Interviewer: The target is DNA polymerase-3 subunit gamma/tau from Prolixibacteraceae: MGAIKDFTPEALKMKWEEFVERLNDRPNLQSTLSHLPKLGDDYHLILDIDNSVQDDLINTIKPELVSWLRRELENSKIQLATNITEVEKEKIIYSDSEKYMEMLKKNPELEKLKQVFKLDFE

The starting nanobody, numbered sequentially along its chain, is: QVQLAESGGGLVQPGGSLRLSCSASGGAFFIYDMGWYRQAPGKQRELVASIKATRDGKTNYADSVKGRFTISRDNVEKRVYLEMNNLKPEDTAVYYCNADLFGRQYWGQGTQVTVSS

In silico complex, binder last:
């Protein structure tokens, strides 16, 4: 019940992938979980993700996923956290920033909307 | 984890209809296989109907209820339904909602269905 057994990377991979196969009708969630997490200290698993939308998706099933891993790997200390990678985030920002700047040239009203929102929050 | 609450039971005459509802909370409803079981006094709990978590929503029914009962699920409202038509006295039982994920099962507290004149 409150067991804390070590597990191999192979055992983690097997159980993680078994859960993910249940999600074959949910491609966005399945894709978000397609990479194995890193094992940190004290059985904290860390999953690298691209953005906050993916984090929201994970949160919808995180209790079930963690409960599954704890049961199948016999380790009640297993936890799962997410990490939005800065390299992927920066790459997206540069590409989107170029597109955003082109949009501002074509539609300066986007800058007006930003100014209106700032005034609302003062 | 997931918590289940049944409603819609009651007393009905033979040939009548009832609609049972099961609401789910505390979990990711869409990943669970759902089902209805029933238990009459002195008997073992038996499967009535089940519906898979997959989007095709495959259903299965006990022979005794085929053609009379229909299970359905609503993943947005997190509900499972059992439409019961042409009810018979032998359908009298406590009906339980069930959620299953990898063999781990969760149960509601049950709702009484009584078919009697």
């Amino acid at each position: 019940m409150g067991a804390i057994k070590d597990f191999t990377p192979e055992a983690l991979k097997m159980k993680w992938e078994e859960f993910v196969e249940r999600l074959n009708d949910r491609p966005n969630l399945q894709s978000t979980l397609s990479h194995l997490p890193k094992l940190g200290d004290d059985y904290h698993l860390i999953l690298d993700i691209d953005n906050s939308v993916q984090d929201d998706l994970i949160n919808t099933i995180k209790p079930e996923l963690v409960s599954w891993l704890r049961r199948e790997l016999e380790n009640s200390k297993i936890q799962l956290a997410t990490n939005i990678t800065e390299v992927e985030k920066e790459k997206i920002i540069y590409s989107d920033s170029e597109k955003y700047m082109e949009m501002l040239k074509k539609n300066p009203e986007l800058e007006k909307l930003k100014q209106v929102f700032k005034l609302d929050f003062e | 984890q997931v918590q289940l609450a049944e409603s819609g039971g009651g007393l009905v005459q033979p040939g009548g209809s009832l609609r049972l509802s099961c609401s789910a909370s505390g979990g990711a409803f869409f990943i669970y296989d759902m089902g209805w079981y029933r238990q009459a006094p002195g008997k073992q709990r038996e499967l009535v109907a089940s519906i898979k978590a997959t989007r095709d929503g495959k259903t299965n029914y006990a022979d005794s209820v085929k053609g009379r009962f229909t299970i359905s699920r609503d993943n947005v409202e997190k509900r499972v339904y059992l439409e019961m038509n042409n009810l018979k006295p032998e359908d009298t039982a406590v009906y339980y909602c069930n959620a299953d994920l990898f063999g781990r099962q969760y149960w509601g507290q049950g709702t009484q269905v009584t078919v009697s004149s």

Designer: All structures and binding outcomes here are computed, not measured.

Interviewer: Does glutamine in place of the binder's Ala53, in CDR2, hurt or help? The alanine only grazes target Arg22.

Designer: It is predicted to help, and this design becomes the baseline. Gln53 lies against Arg22 and hydrogen-bonds to its backbone, so the longer reach probably pays, although binder Gln1 loses its hydrogen bond to target Ser67.

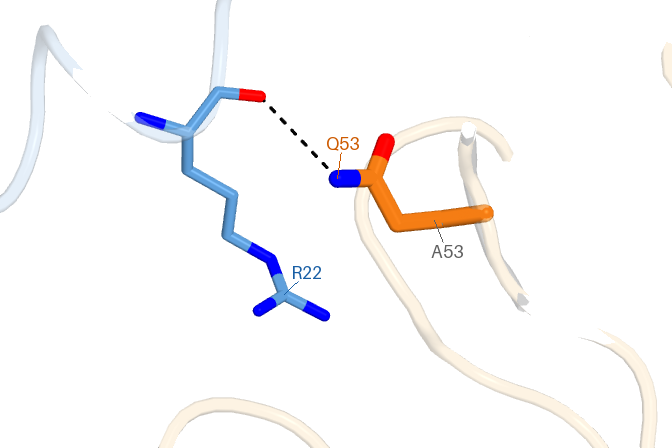
Glutamine (orange) in place of Ala53 (gray), with target Arg22 (blue). These views use one predicted model apiece and draw its polar contacts as dashes; only those that persist from model to model count as bonds in the text.

Interviewer: In CDR3, Leu101 contacts target Arg22 and Glu64, while Arg104 hydrogen-bonds to target Ser67 and meets Arg71. Would alanine in place of Leu101 and serine in place of Arg104 gain or lose affinity?

Designer: They are expected to lose a great deal. No reliable binding pose emerges; shortening both side chains may remove too much contact surface.

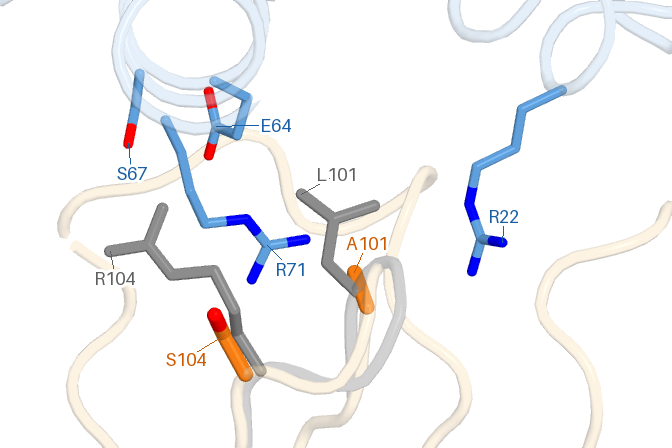
Ala101 and Ser104 overlaid on the baseline pose, with target Arg22, Glu64, Ser67 and Arg71.

Interviewer: Tyr32 in CDR1 hydrogen-bonds to target Glu64, and Asp100 in CDR3 brushes target Arg22. Which way does binding move with phenylalanine in place of Tyr32 and serine in place of Asp100?

Designer: Downward, in the prediction. Both new residues make only marginal contact, and despite new contacts elsewhere, binder Phe102 loses its backbone hydrogen bond to target Arg71. Phenylalanine lacks the hydroxyl for bonding to Glu64, a plausible cost, though either change could be responsible.

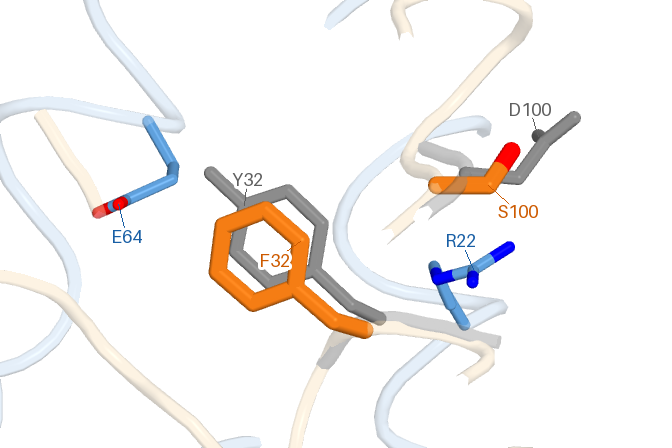
Phe32 and Ser100 replacing tyrosine and aspartate, with target Arg22 and Glu64.

Interviewer: Is alanine in place of Gly27, with tyrosine in place of Gln53, an upgrade or a downgrade? The CDR1 glycine hardly reaches target Glu64; the glutamine bonds to target Arg22.

Designer: A predicted upgrade, and both changes are kept. Ala27 meets target Thr60, and Tyr53 rests on Arg22 without the hydrogen bond. Added nonpolar surface at either site may outweigh the few contacts lost.

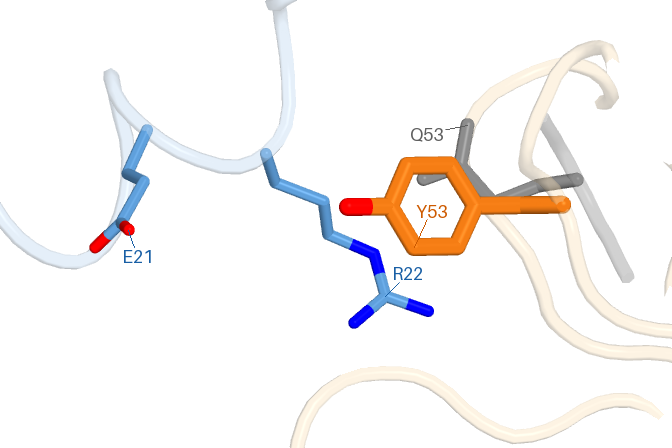
Tyrosine in place of Gln53, with target Glu21 and Arg22.

Interviewer: Do histidine in place of Tyr32 and serine in place of Phe102 improve affinity? Tyr32 bonds to target Glu64, and Phe102, in CDR3, sits against target Phe19, Arg22 and Trp68.

Designer: No, predicted affinity falls sharply, and the binder cannot be placed with confidence. Serine probably cannot cover that aromatic patch, and histidine may also disturb the Glu64 bond.

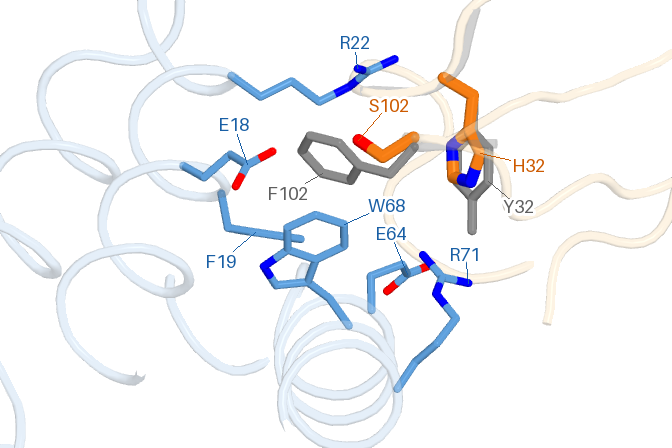
His32 and Ser102 overlaid on the baseline pose, with target Phe19, Arg22, Glu64 and Trp68.

Interviewer: Tell me what tryptophan in place of Phe30 and asparagine in place of Asp100 do to affinity. Phe30, in CDR1, contacts target Arg26 and Ile61; Asp100 skims target Arg22.

Designer: They leave predicted affinity about the same, so the baseline stays. Trp30 contacts target Leu23, Arg26 and Leu29, while Asn100 remains peripheral. One large ring seems able to stand in for another.

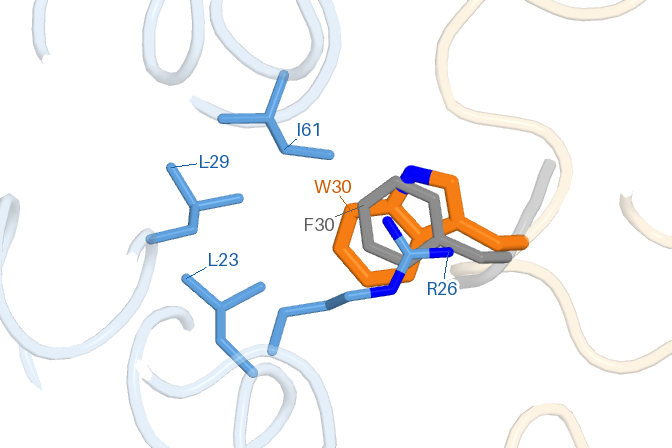
Tryptophan in place of Phe30, with target Leu23, Arg26, Leu29 and Ile61.

Interviewer: Does tyrosine in place of both Ala27 and Asp100 hurt or help? Ala27 touches target Thr60, and Asp100 still skims target Arg22.

Designer: It hurts predicted binding badly. Tyr27 reaches target Thr60 and Pro63, Tyr100 hardly engages, and binder Ile31 takes over from Phe30 against target Ile61. The contacts don't clearly explain so large a drop.

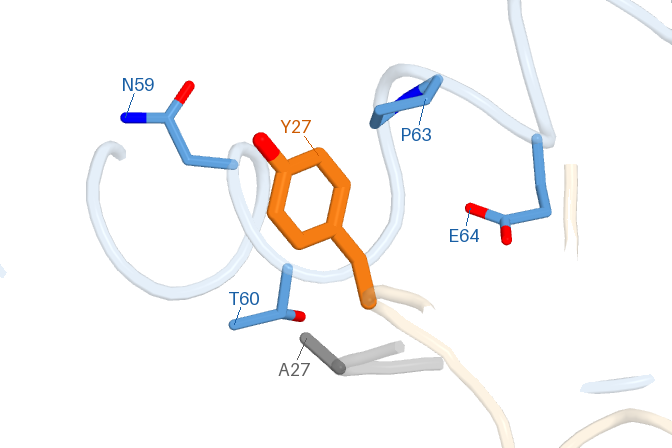
Tyrosine in place of Ala27, with target Thr60 and Pro63.

Interviewer: Ile31, in CDR1, touches target Glu64 and hydrogen-bonds through its backbone to target Arg22. Is histidine in place of Ile31 likely to gain or lose affinity?

Designer: A large loss is predicted. His31 keeps the backbone bond and reaches target Glu21 and Asn24, but the pose shifts, and binder Ala27 and Ala28 lose their packing against target Thr60, Ile61 and Glu64. The hydrophobic isoleucine apparently helps seat the loop against that helix.

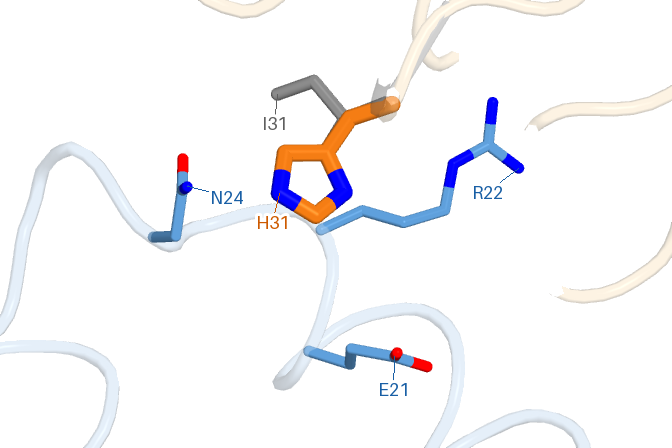
Histidine in place of Ile31, the old binder overlaid on the new pose, with target Glu21, Arg22 and Asn24.

Interviewer: Where does binding go with arginine in place of Tyr32 and glutamine in place of Tyr53? Those tyrosines contact target Glu64 and Arg22, respectively.

Designer: Steeply downward, as modelled, with no trustworthy pose. Glutamine was tolerated at 53 earlier, so suspicion falls on Arg32. A charge opposite to Glu64 may be no substitute for tyrosine's shape.

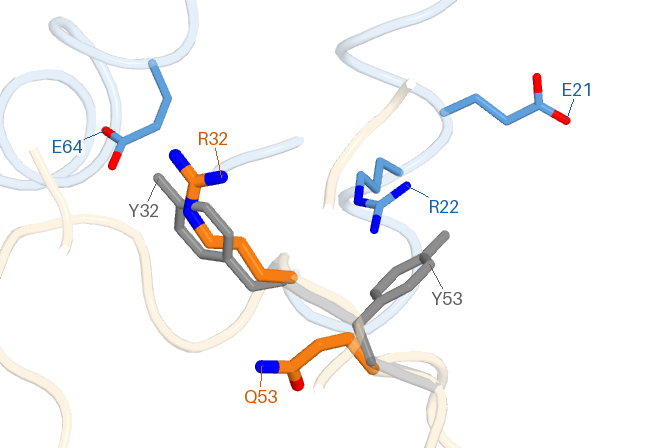
Arg32 and Gln53 overlaid on the baseline pose, with target Glu21, Arg22 and Glu64.

Interviewer: Thr54, in CDR2, grazes target Asp25, and binder Arg104 lies against target Arg71. Is glutamate in place of Thr54, with phenylalanine in place of Arg104, an upgrade or a downgrade?

Designer: A computed upgrade, and both join the baseline. Phe104 nestles against target Ser67, Trp68 and Arg71, while Glu54 stays marginal. Swapping repulsion between two arginines for aromatic packing is a likely reason, though the changes aren't separated.

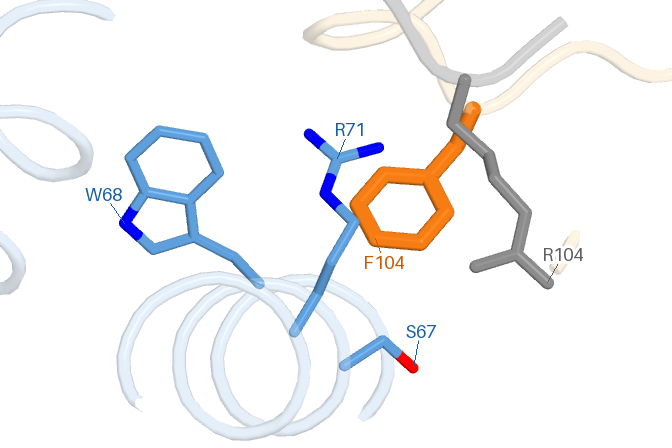
Phenylalanine in place of Arg104, with target Ser67, Trp68 and Arg71.

Interviewer: Is valine in place of Phe30, whose ring contacts target Arg26 and Ile61, a gain-of-affinity change?

Designer: No, it greatly reduces predicted affinity and leaves the pose uncertain. Valine is hydrophobic but probably too short to span those residues.

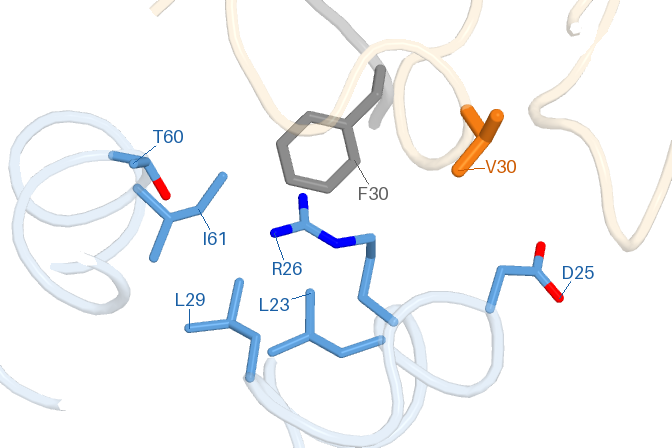
Valine in place of Phe30, with target Arg26, Leu29 and Ile61.

Interviewer: What do tryptophan in place of Gly103 and glycine in place of Phe104 do to affinity? In CDR3, Gly103 scarcely meets target Arg71, while Phe104 covers target Ser67, Trp68 and Arg71.

Designer: They lower it severely in the prediction, and no dependable pose is found. Moving the bulk one position along may both uncover that patch and strain the loop.

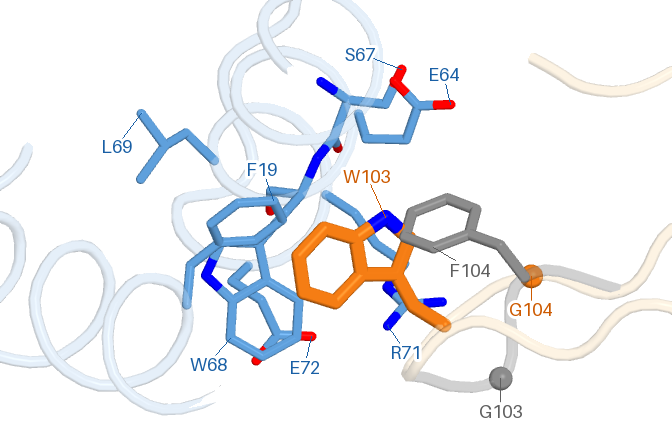
Trp103 and Gly104 overlaid on the baseline pose, with target Ser67, Trp68 and Arg71.

Interviewer: Asp33, in CDR1, forms a salt bridge with target Arg22, which binder Tyr53 also touches. Do asparagine in place of Asp33 and leucine in place of Tyr53 hurt or help?

Designer: They are predicted to hurt greatly, with no convincing pose. Arg22 would lose both a countercharge and a neighbouring ring, and either could matter.

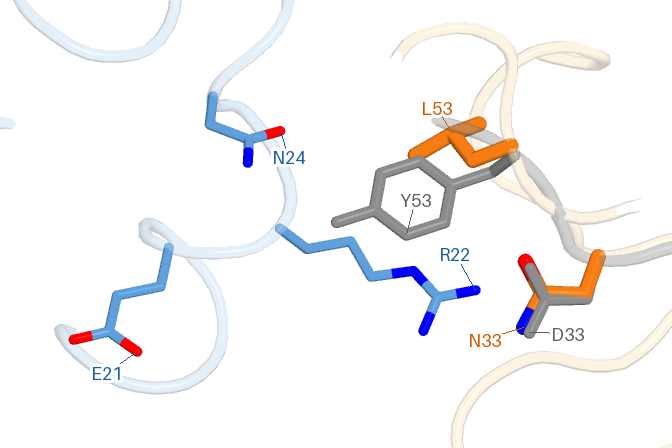
Asn33 and Leu53 overlaid on the baseline pose, with target Glu21, Arg22 and Asn24.

Interviewer: Would alanine in place of Tyr53 and serine in place of Phe104 gain or lose affinity? The first ring rests on target Arg22, the second on target Ser67, Trp68 and Arg71.

Designer: A heavy loss is expected. Ala53 only brushes target Arg22 and Asp25, and Ser104 hydrogen-bonds to Arg71. That bond seemingly cannot repay the lost ring packing.

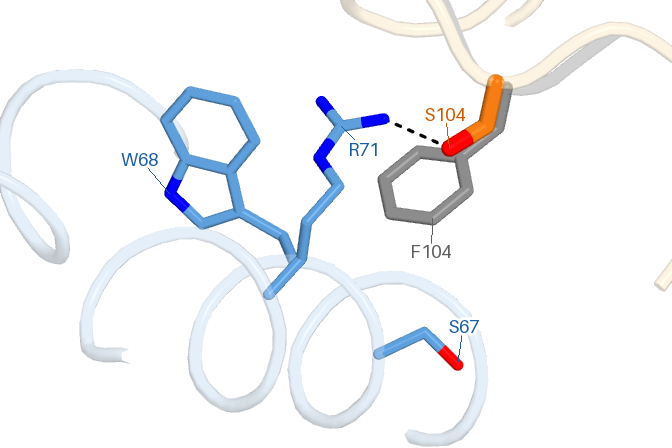
Serine in place of Phe104, with target Ser67, Trp68 and Arg71.

Interviewer: Which direction does binding take with isoleucine in place of Phe30, the ring against target Arg26 and Ile61?

Designer: Far downward, by prediction, without a reliable pose. Taken with valine and tryptophan, this suggests the site needs a broad, flat ring, and hydrophobicity alone is insufficient.

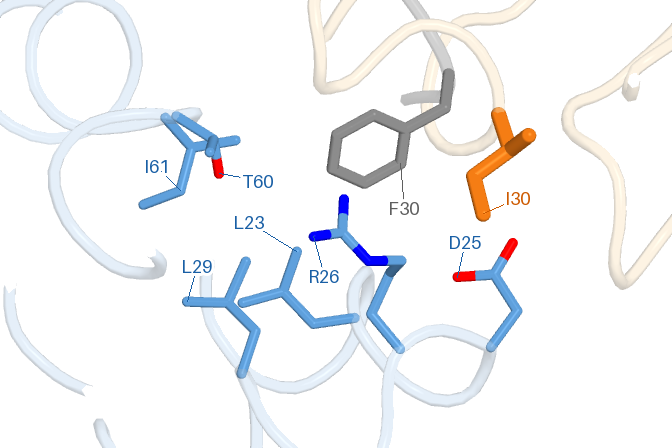
Isoleucine in place of Phe30, with target Arg26, Leu29 and Ile61.

Interviewer: Is tryptophan in place of Tyr53, with asparagine in place of Glu54, an upgrade or a downgrade? Tyr53 leans on target Arg22, and Glu54 just reaches target Asp25.

Designer: A predicted upgrade, and both are kept. Trp53 packs against Arg22 and hydrogen-bonds to its backbone, and binder Ile31 regains packing there. Tryptophan may unite tyrosine's ring with glutamine's bond. Asn54 makes little contact, but removing a negative charge near Asp25 could contribute.

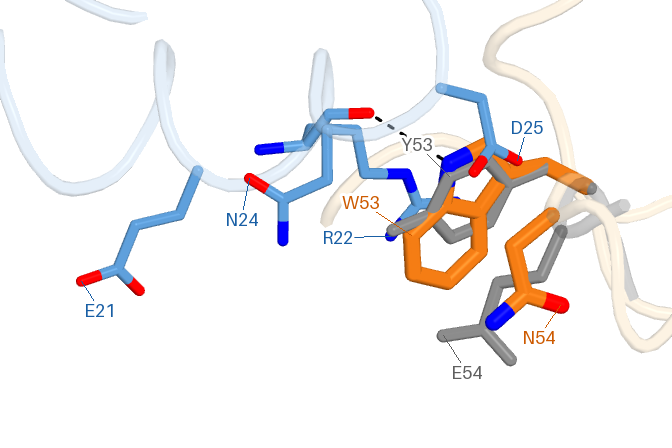
Trp53 and Asn54 replacing tyrosine and glutamate, with target Arg22 and Asp25.

Interviewer: Which design is best overall?

Designer: That one, with Ala27, Trp53, Asn54 and Phe104, is predicted to bind far better than the starting nanobody: QVQLAESGGGLVQPGGSLRLSCSASGAAFFIYDMGWYRQAPGKQRELVASIKWNRDGKTNYADSVKGRFTISRDNVEKRVYLEMNNLKPEDTAVYYCNADLFGFQYWGQGTQVTVSS

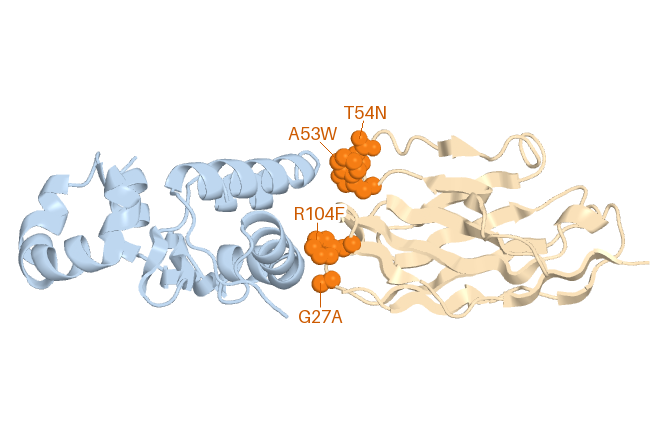
The final complex, with the target pale blue, the binder pale orange and side chains that differ from the start as orange spheres.

Interviewer: What does this target want from a binder?

Designer: The predictions favor surrounding target Arg22, with a salt bridge from binder Asp33, packing from Leu101, and a ring at 53 that can also donate a hydrogen bond. They favor aromatic side chains at binder positions 102 and 104, around target Trp68, and at 30, by target Arg26, Leu29 and Ile61. Elsewhere in CDR1 they favor a small residue at 27, isoleucine at 31, and tyrosine at 32 to bond with target Glu64.

They argue against branched aliphatic residues at 30 and histidine at 31. With less certainty, because those changes come in pairs, they also discourage shrinking the CDR3 contact residues, adding bulk at 27, 100 or 103, neutralizing Asp33, and placing a positive charge beside target Arg71.